Biochemist: The target is bacterial large ribosomal subunit protein bL21: MFAIIKTGGKQYRAEAGVKLRVEKLEAEPGATVEFDALMLGGEQVVVGAPFVAGAKVVAEVVGHGKGKKVRVAKFKAKVHYRRNRGHRQPYTDILVKEIRA

The starting design is a 94-residue minibinder: SEEEMLREVKKAFLRFFRKGGYPKPSFLLKDLEGITKFGDVILTFRRLLKEPKIDLWDFIIEVDKLYEKEGDDQLEIIVTGLEIEYEEFLEANQ

Predicted structure:
Amino acid sequence: MFAIIKTGGKQYRAEAGVKLRVEKLEAEPGATVEFDALMLGGEQVVVGAPFVAGAKVVAEVVGHGKGKKVRVAKFKAKVHYRRNRGHRQPYTDILVKEIRA
Amino acid sequence: SEEEMLREVKKAFLRFFRKGGYPKPSFLLKDLEGITKFGDVILTFRRLLKEPKIDLWDFIIEVDKLYEKEGDDQLEIIVTGLEIEYEEFLEANQ
């Protein structure tokens, strides 16, 4: 069984025991975080409107970091200097502990 | 409304087969008639994935276009669910 969750404007496939890299959360490493489920998948499928009533995804924050540089460029032939440092996307790694249905 | 969006998704199934020139499986019309909730869309798609010679990627595109037109939150969820089904099917049948 898996769930679809939405955080930081993005949707993720959550499954118990699986680690996810999501948009940065404020919670400290070791903290428990909960998400509403948009969908529960498996042999049966329940789609929320937008949330599946009574369903929660429980995860633990593993840690935070910054991803690879994302080039945020003003596109001009000569504009390689000011924006080529890129913009690292902050992220949070979470470990999905339980899908409570 | 949910009923309107489900009706539009059923039309998207029929458009997919018509435009793609795919033969309609004998169960298609009955399965479409049995769609009363969005979860049924996912299950119908899963069944269709098993049909030979039909590439359902373009159906996902049809639903995504419907989402862009209608802006319904449940359509966004469905697009993600269909992508998961498609990718998992491909991995299992490599």

Where does it sit?

Structural biologist: Across the target's strands and an adjoining loop. Binder helix 5 covers the target's hydrophobic Phe2, Ile4, Leu38 and Met39 and meets its polar Lys6, Gln11 and Arg13. Helix 3 lies along the target loop carrying Gly42, Val45 and Val47. Every structure and binding effect we discuss is computed, not measured.

Biochemist: What does I77T do?

Structural biologist: Binder Ile77, in helix 5, rests against the target's Leu38, Met39, Val47 and Pro50. The mutation is predicted to improve binding greatly, so this mutant becomes the parent, the design we build on. The binder shifts, and Thr77 keeps Leu38 and Met39 while hydrogen bonding to target Gln11. Its methyl and hydroxyl probably suit this border between nonpolar and polar surface.

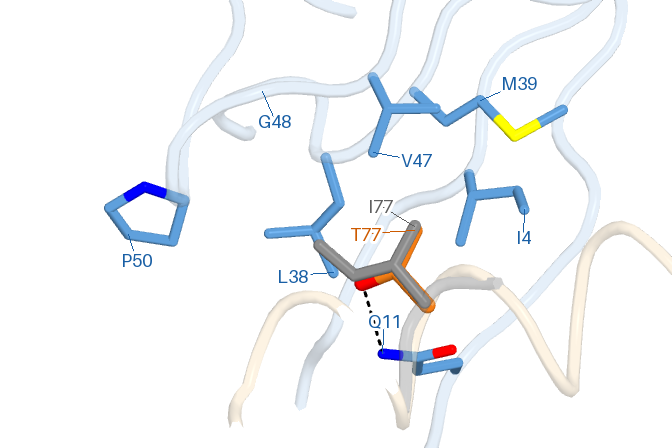
I77T, with the old side chain gray, the new one orange, and target residues including Gln11, Leu38 and Met39 blue. These views use one predicted model apiece and draw its polar contacts as dashes; the text follows the consensus of the predictions, so the two can differ.

Biochemist: And G39L, in helix 3?

Structural biologist: Binder Gly39 just grazes target Val45 and Val47. Predicted binding is far weaker. No reliable arrangement of the complex emerges, perhaps because leucine cannot fit where the helix approaches the loop.

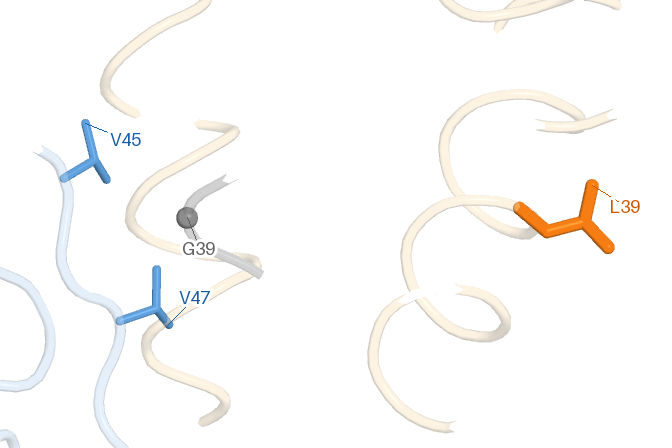
G39L overlaid on the parent's pose, near target Val45 and Val47.

Biochemist: What about I42W?

Structural biologist: In the parent, Ile42 of helix 3 contacts target Met39 and Val45. The predicted effect is strongly negative. The binder cannot be placed with confidence; the indole ring is probably too bulky here.

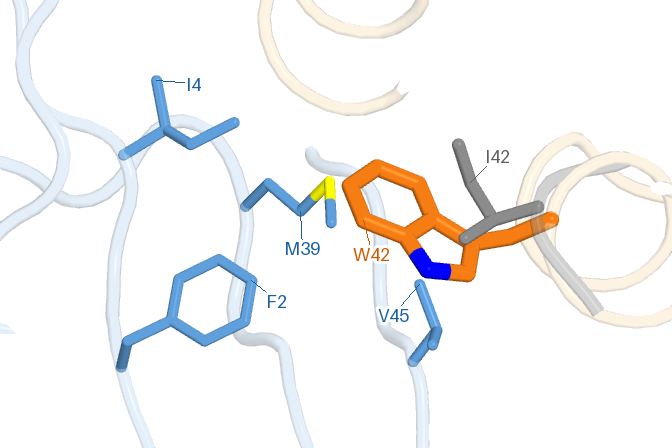
I42W overlaid on the parent's pose, with target Phe2, Ile4, Met39 and Val45.

Biochemist: How do G20S and T77V fare together?

Structural biologist: Binder Gly20, in helix 1, has no consistent target contact, while Thr77 meets target Gln11, Leu38 and Met39. The pair is predicted to impair binding. Ser20 stays uninvolved, and Val77 keeps the packing without the Gln11 hydrogen bond. The binder shifts, bringing its Trp57 against target Lys76. The missing hydroxyl is the likelier cause, though neither mutation is isolated.

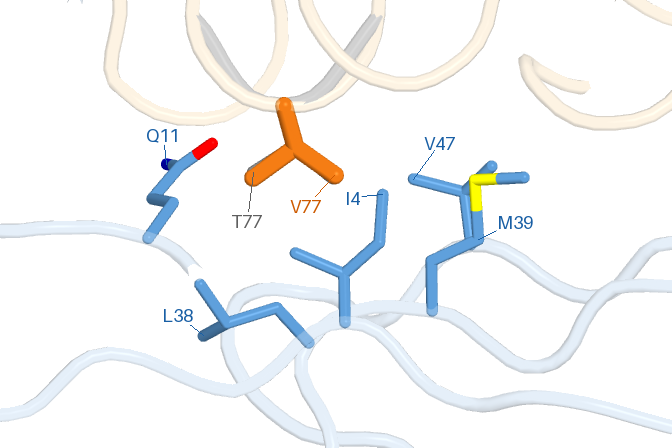
T77V, with the parent overlaid on the new pose, near target Gln11, Leu38 and Met39.

Biochemist: What happens with I84Q?

Structural biologist: Binder Ile84, in helix 5, nestles against target Phe2, Ile4 and Arg13. Predicted binding is much weaker, and the complex has no dependable geometry. A polar amide probably suits this largely hydrophobic patch poorly.

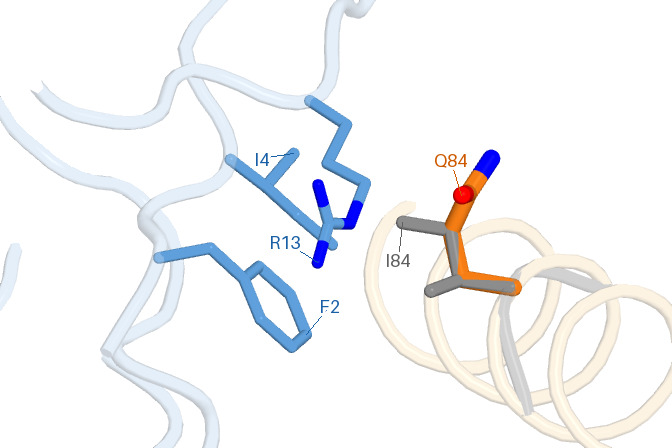
I84Q superposed on the parent's pose, beside target Phe2, Ile4 and Arg13.

Biochemist: And I35D with G39A?

Structural biologist: Ile35, in a binder loop, makes no lasting target contact; Gly39 skims target Val45 and Val47. The predicted effect is large and negative, with no trustworthy placement. Even a methyl may crowd position 39, but Asp35 could instead disturb the binder's fold.

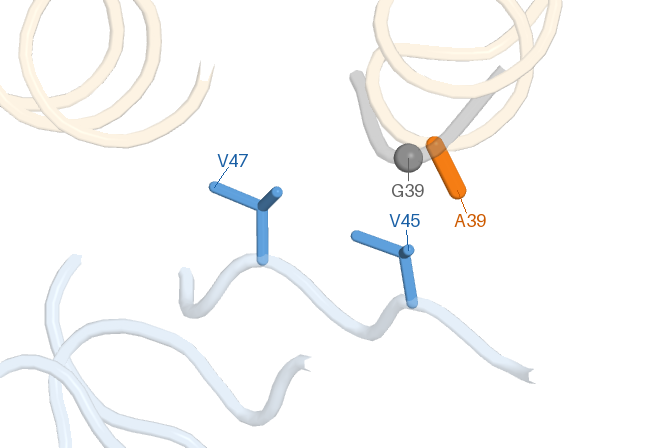
G39A superposed on the parent's pose, beside target Val45 and Val47.

Biochemist: What about G39V alone?

Structural biologist: It replaces the same glycine facing those two target valines, and is predicted to impair binding severely. Again the binder's position is uncertain. Together with leucine, this suggests there is little room for a side chain.

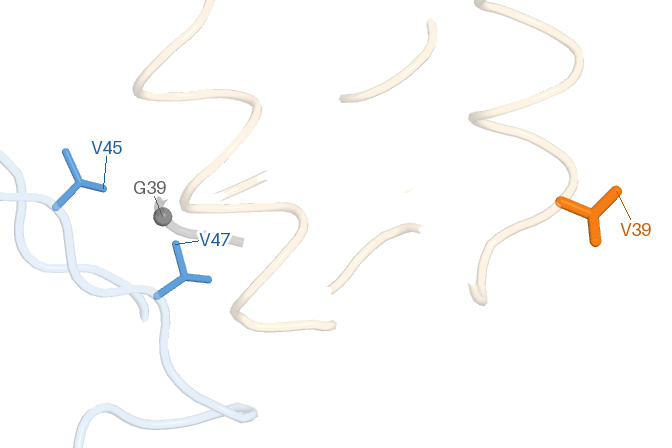
G39V overlaid on the parent's pose, with target Val45 and Val47.

Biochemist: Next door, what does F38P do?

Structural biologist: Binder Phe38, in helix 3, leans on target Val47. Predicted binding is stronger, and this mutant becomes the parent. Pro38 still touches Val47, which binder Thr77 now reaches too. The smaller ring may let that valine settle between the helices.

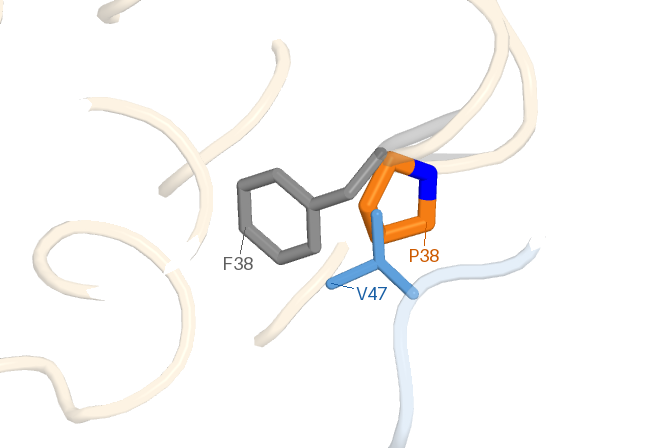
F38P beside target Val47.

Biochemist: And W57Y with D73P?

Structural biologist: Neither Trp57, in binder helix 4, nor Asp73, in helix 5, consistently touches the target. The predicted effect is positive, so both mutations join the parent. Tyr57 stays off the interface, Pro73 brushes target Pro50, and binder Ile42 loses target Met39. These contacts don't explain the gain, and neither mutation can take sole credit.

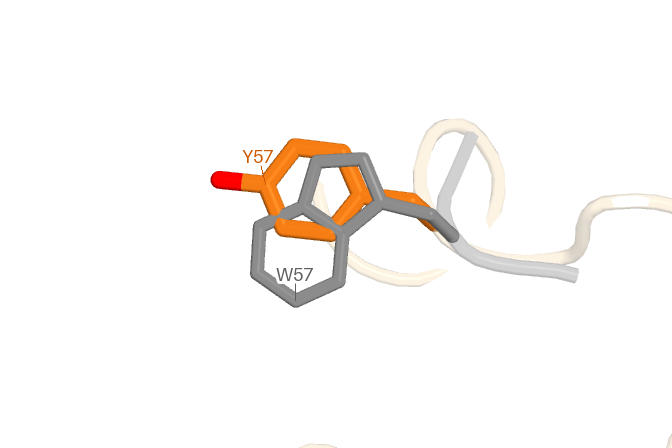
W57Y, with no target residue close enough to draw.

Biochemist: What does E76N do?

Structural biologist: Binder Glu76, in helix 5, forms a salt bridge with target Lys6 and lies against Gln11. Predicted binding is far weaker. Asn76 hardly reaches Gln11, the bridge disappears, and binder Thr77 loses its hydrogen bond. Glutamate may hold this whole polar cluster in place.

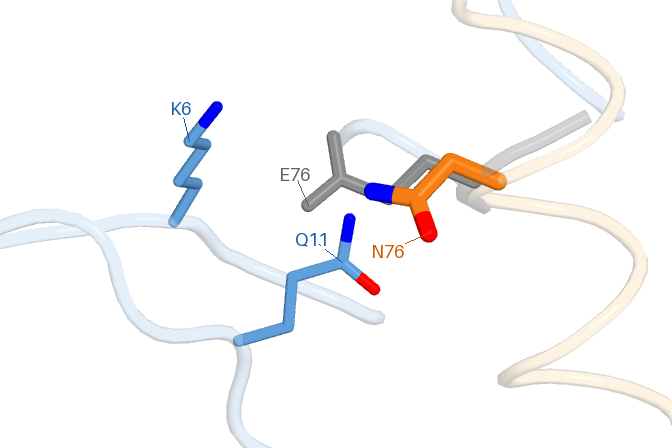
E76N with target Lys6 and Gln11.

Biochemist: How about R46N plus E76L?

Structural biologist: Binder Arg46, in helix 3, hydrogen bonds to the backbone of target Gly42, while Glu76 pairs with target Lys6. Together the mutations are predicted to impair binding greatly. No convincing complex forms in the model, plausibly because polar anchors vanish from both helices.

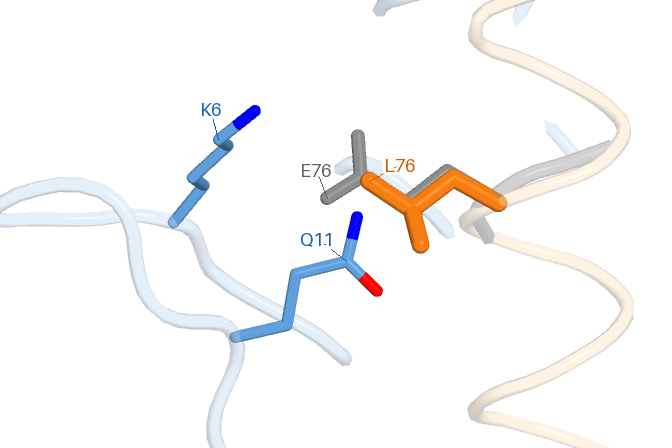
E76L overlaid on the parent's pose, near target Lys6 and Gln11.

Biochemist: And I42V with E76S?

Structural biologist: Binder Ile42 touches target Val45; Glu76 engages target Lys6 and Gln11. The predicted effect is negative. Val42 keeps Val45, Ser76 hydrogen bonds to Gln11, and binder Ile78 gains target Val47. Losing the salt bridge and Thr77's hydrogen bond probably outweighs those additions.

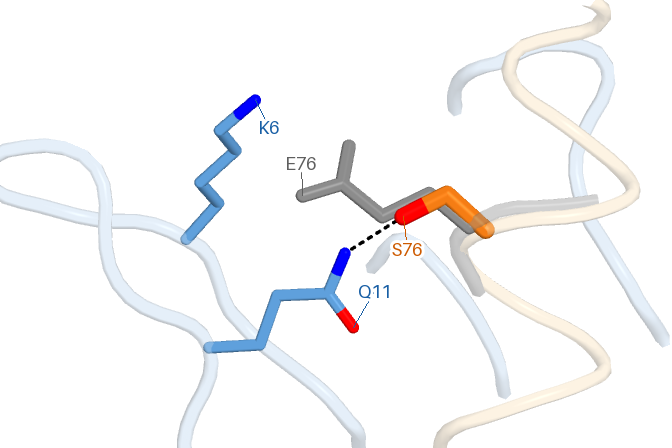
E76S in the double mutant, with target Lys6 and Gln11.

Biochemist: What about I42L with I84M?

Structural biologist: Binder Ile42 sits on target Val45, and Ile84 on target Phe2, Ile4 and Arg13. Predicted binding is much weaker. Leu42 retains Val45, but Met84 loses Phe2, and binder Thr77 no longer bonds to target Gln11. Shape seems to matter beyond hydrophobicity, though either mutation could be responsible.

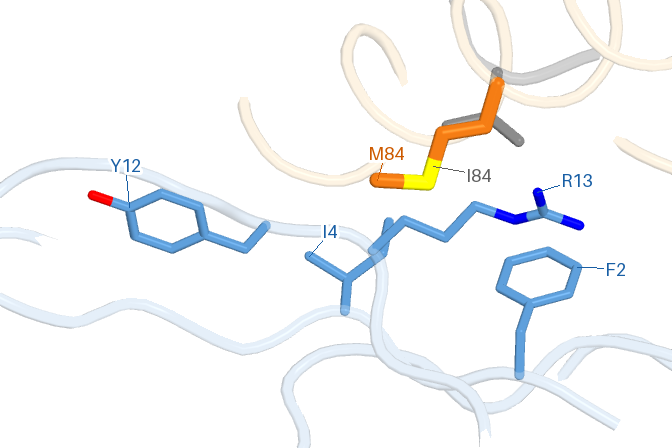
I84M among target Phe2, Ile4, Tyr12 and Arg13.

Biochemist: And G81A?

Structural biologist: Binder Gly81, in helix 5, lightly touches target Ile4 and Met39. Predicted binding is essentially unchanged, so the parent keeps glycine. Ala81 rests on Met39 while binder Thr77 loses target Val47, perhaps an even trade.

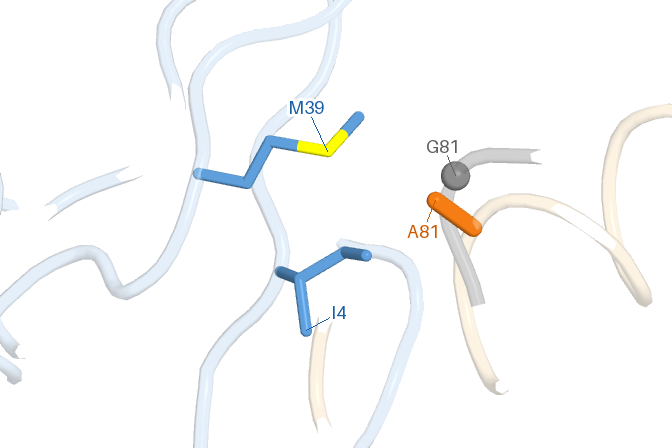
G81A beside target Ile4 and Met39.

Biochemist: What do Q74H and T80S do together?

Structural biologist: Both lie in binder helix 5. Gln74 hydrogen bonds to the backbone of target Gly48 and lies against Gly48 and Ala49; Thr80 contacts target Ile4 and Gln11, hydrogen bonding to the latter. The predicted effect is strongly negative. Both hydrogen bonds survive and binder Ile42 regains target Met39, but His74 packs only against Ala49, and Ser80 loses threonine's packing. A looser fit at either position could explain it.

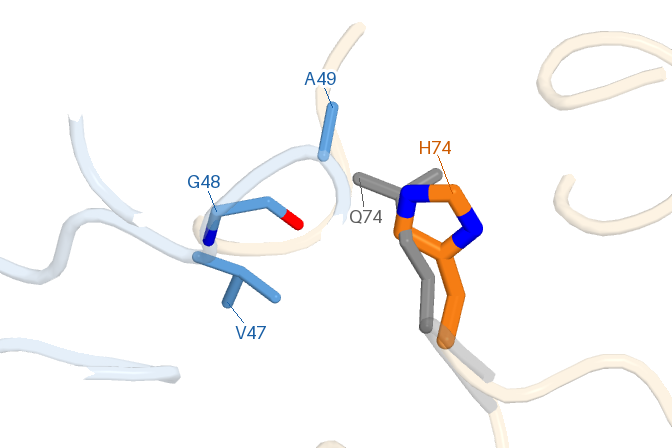
Q74H with target Val47, Gly48 and Ala49.

Biochemist: What does the reversal T77I do in this parent?

Structural biologist: Binder Thr77 bonds to target Gln11 and touches Leu38, Met39 and Val47. Reverting is predicted to impair binding sharply. Ile77 adds target Pro50 but loses the hydrogen bond, and binder Glu76 comes away from Gln11. The hydroxyl appears more valuable than extra hydrophobic surface.

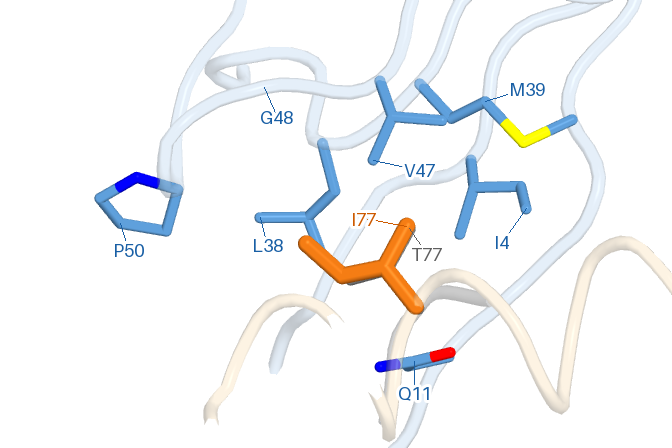
T77I amid target residues including Gln11, Leu38, Met39, Val47 and Pro50.

Biochemist: And E76D?

Structural biologist: Binder Glu76 reaches target Lys6 and Gln11. With aspartate, predicted binding is far weaker. Asp76 hydrogen bonds to Gln11, but the salt bridge and Thr77's hydrogen bond are gone. Charge apparently isn't enough without glutamate's length.

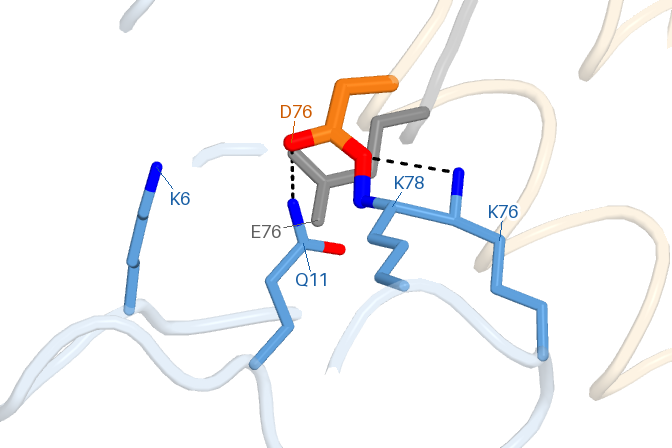
E76D with target Lys6, Gln11, Lys76 and Lys78.

Biochemist: What about E76S by itself?

Structural biologist: It removes the same partner of target Lys6, and the predicted effect is negative, though milder than with aspartate or asparagine. Ser76 bonds to target Gln11 while binder Thr77 lets go of it. This mutation could therefore account for the result alongside I42V. The contacts don't explain why serine costs less.

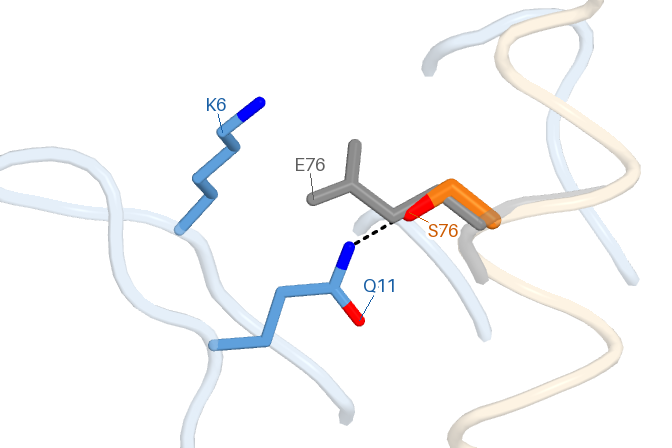
E76S alone, beside target Lys6 and Gln11.

Biochemist: And E76L by itself?

Structural biologist: Again the parent's glutamate contacts target Lys6 and Gln11. Leucine is predicted to impair binding greatly. Leu76 meets target His80 instead; binder Asp64 touches target Val79 and hydrogen bonds to His80, and binder Glu83 bonds to Val79's backbone. These seemingly cannot replace the salt bridge and Thr77's hydrogen bond, which every single mutant at position 76 loses.

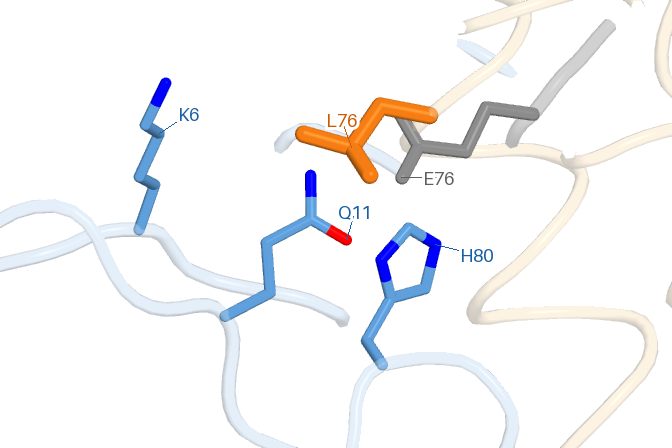
E76L with target Lys6, Gln11 and His80.

Biochemist: Which design comes out best overall?

Structural biologist: The one carrying F38P, W57Y, D73P and I77T, with a confidently modelled interface and far stronger predicted binding than the start: SEEEMLREVKKAFLRFFRKGGYPKPSFLLKDLEGITKPGDVILTFRRLLKEPKIDLYDFIIEVDKLYEKEGDPQLETIVTGLEIEYEEFLEANQ

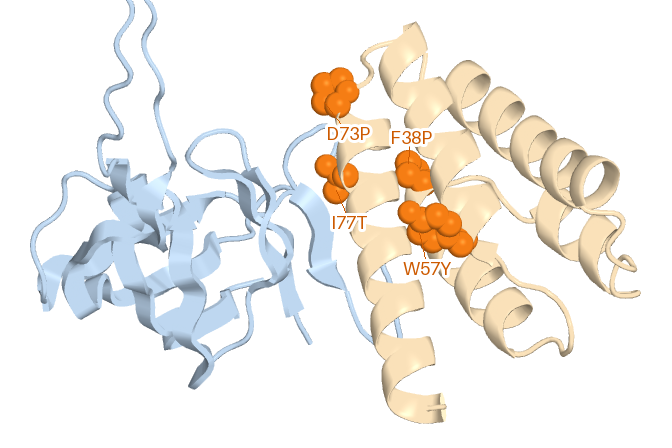
The final complex, with the target pale blue, the binder pale orange, and side chains that differ from the start as orange spheres.

Biochemist: So what does this target want from a binder?

Structural biologist: Along helix 5, the predictions favor a long acidic Glu76 for target Lys6, threonines at 77 and 80 that combine packing with hydrogen bonds to target Gln11, and a branched, hydrophobic Ile84 over target Phe2 and Ile4. Binder Gln74 and Arg46 hold the target loop's backbone, and Glu88 pairs with target Arg13, though their individual contributions, like Thr80's, remain untested.

Along helix 3, they favor a close fit against target Val45 and Val47: compact Pro38, glycine at 39, and aliphatic Ile42, with the unvaried Leu43 alongside. They argue against bulk at 39 or 42, a polar amide at 84, shortening or neutralizing Glu76, and trading Thr77's hydroxyl for more hydrophobic contact.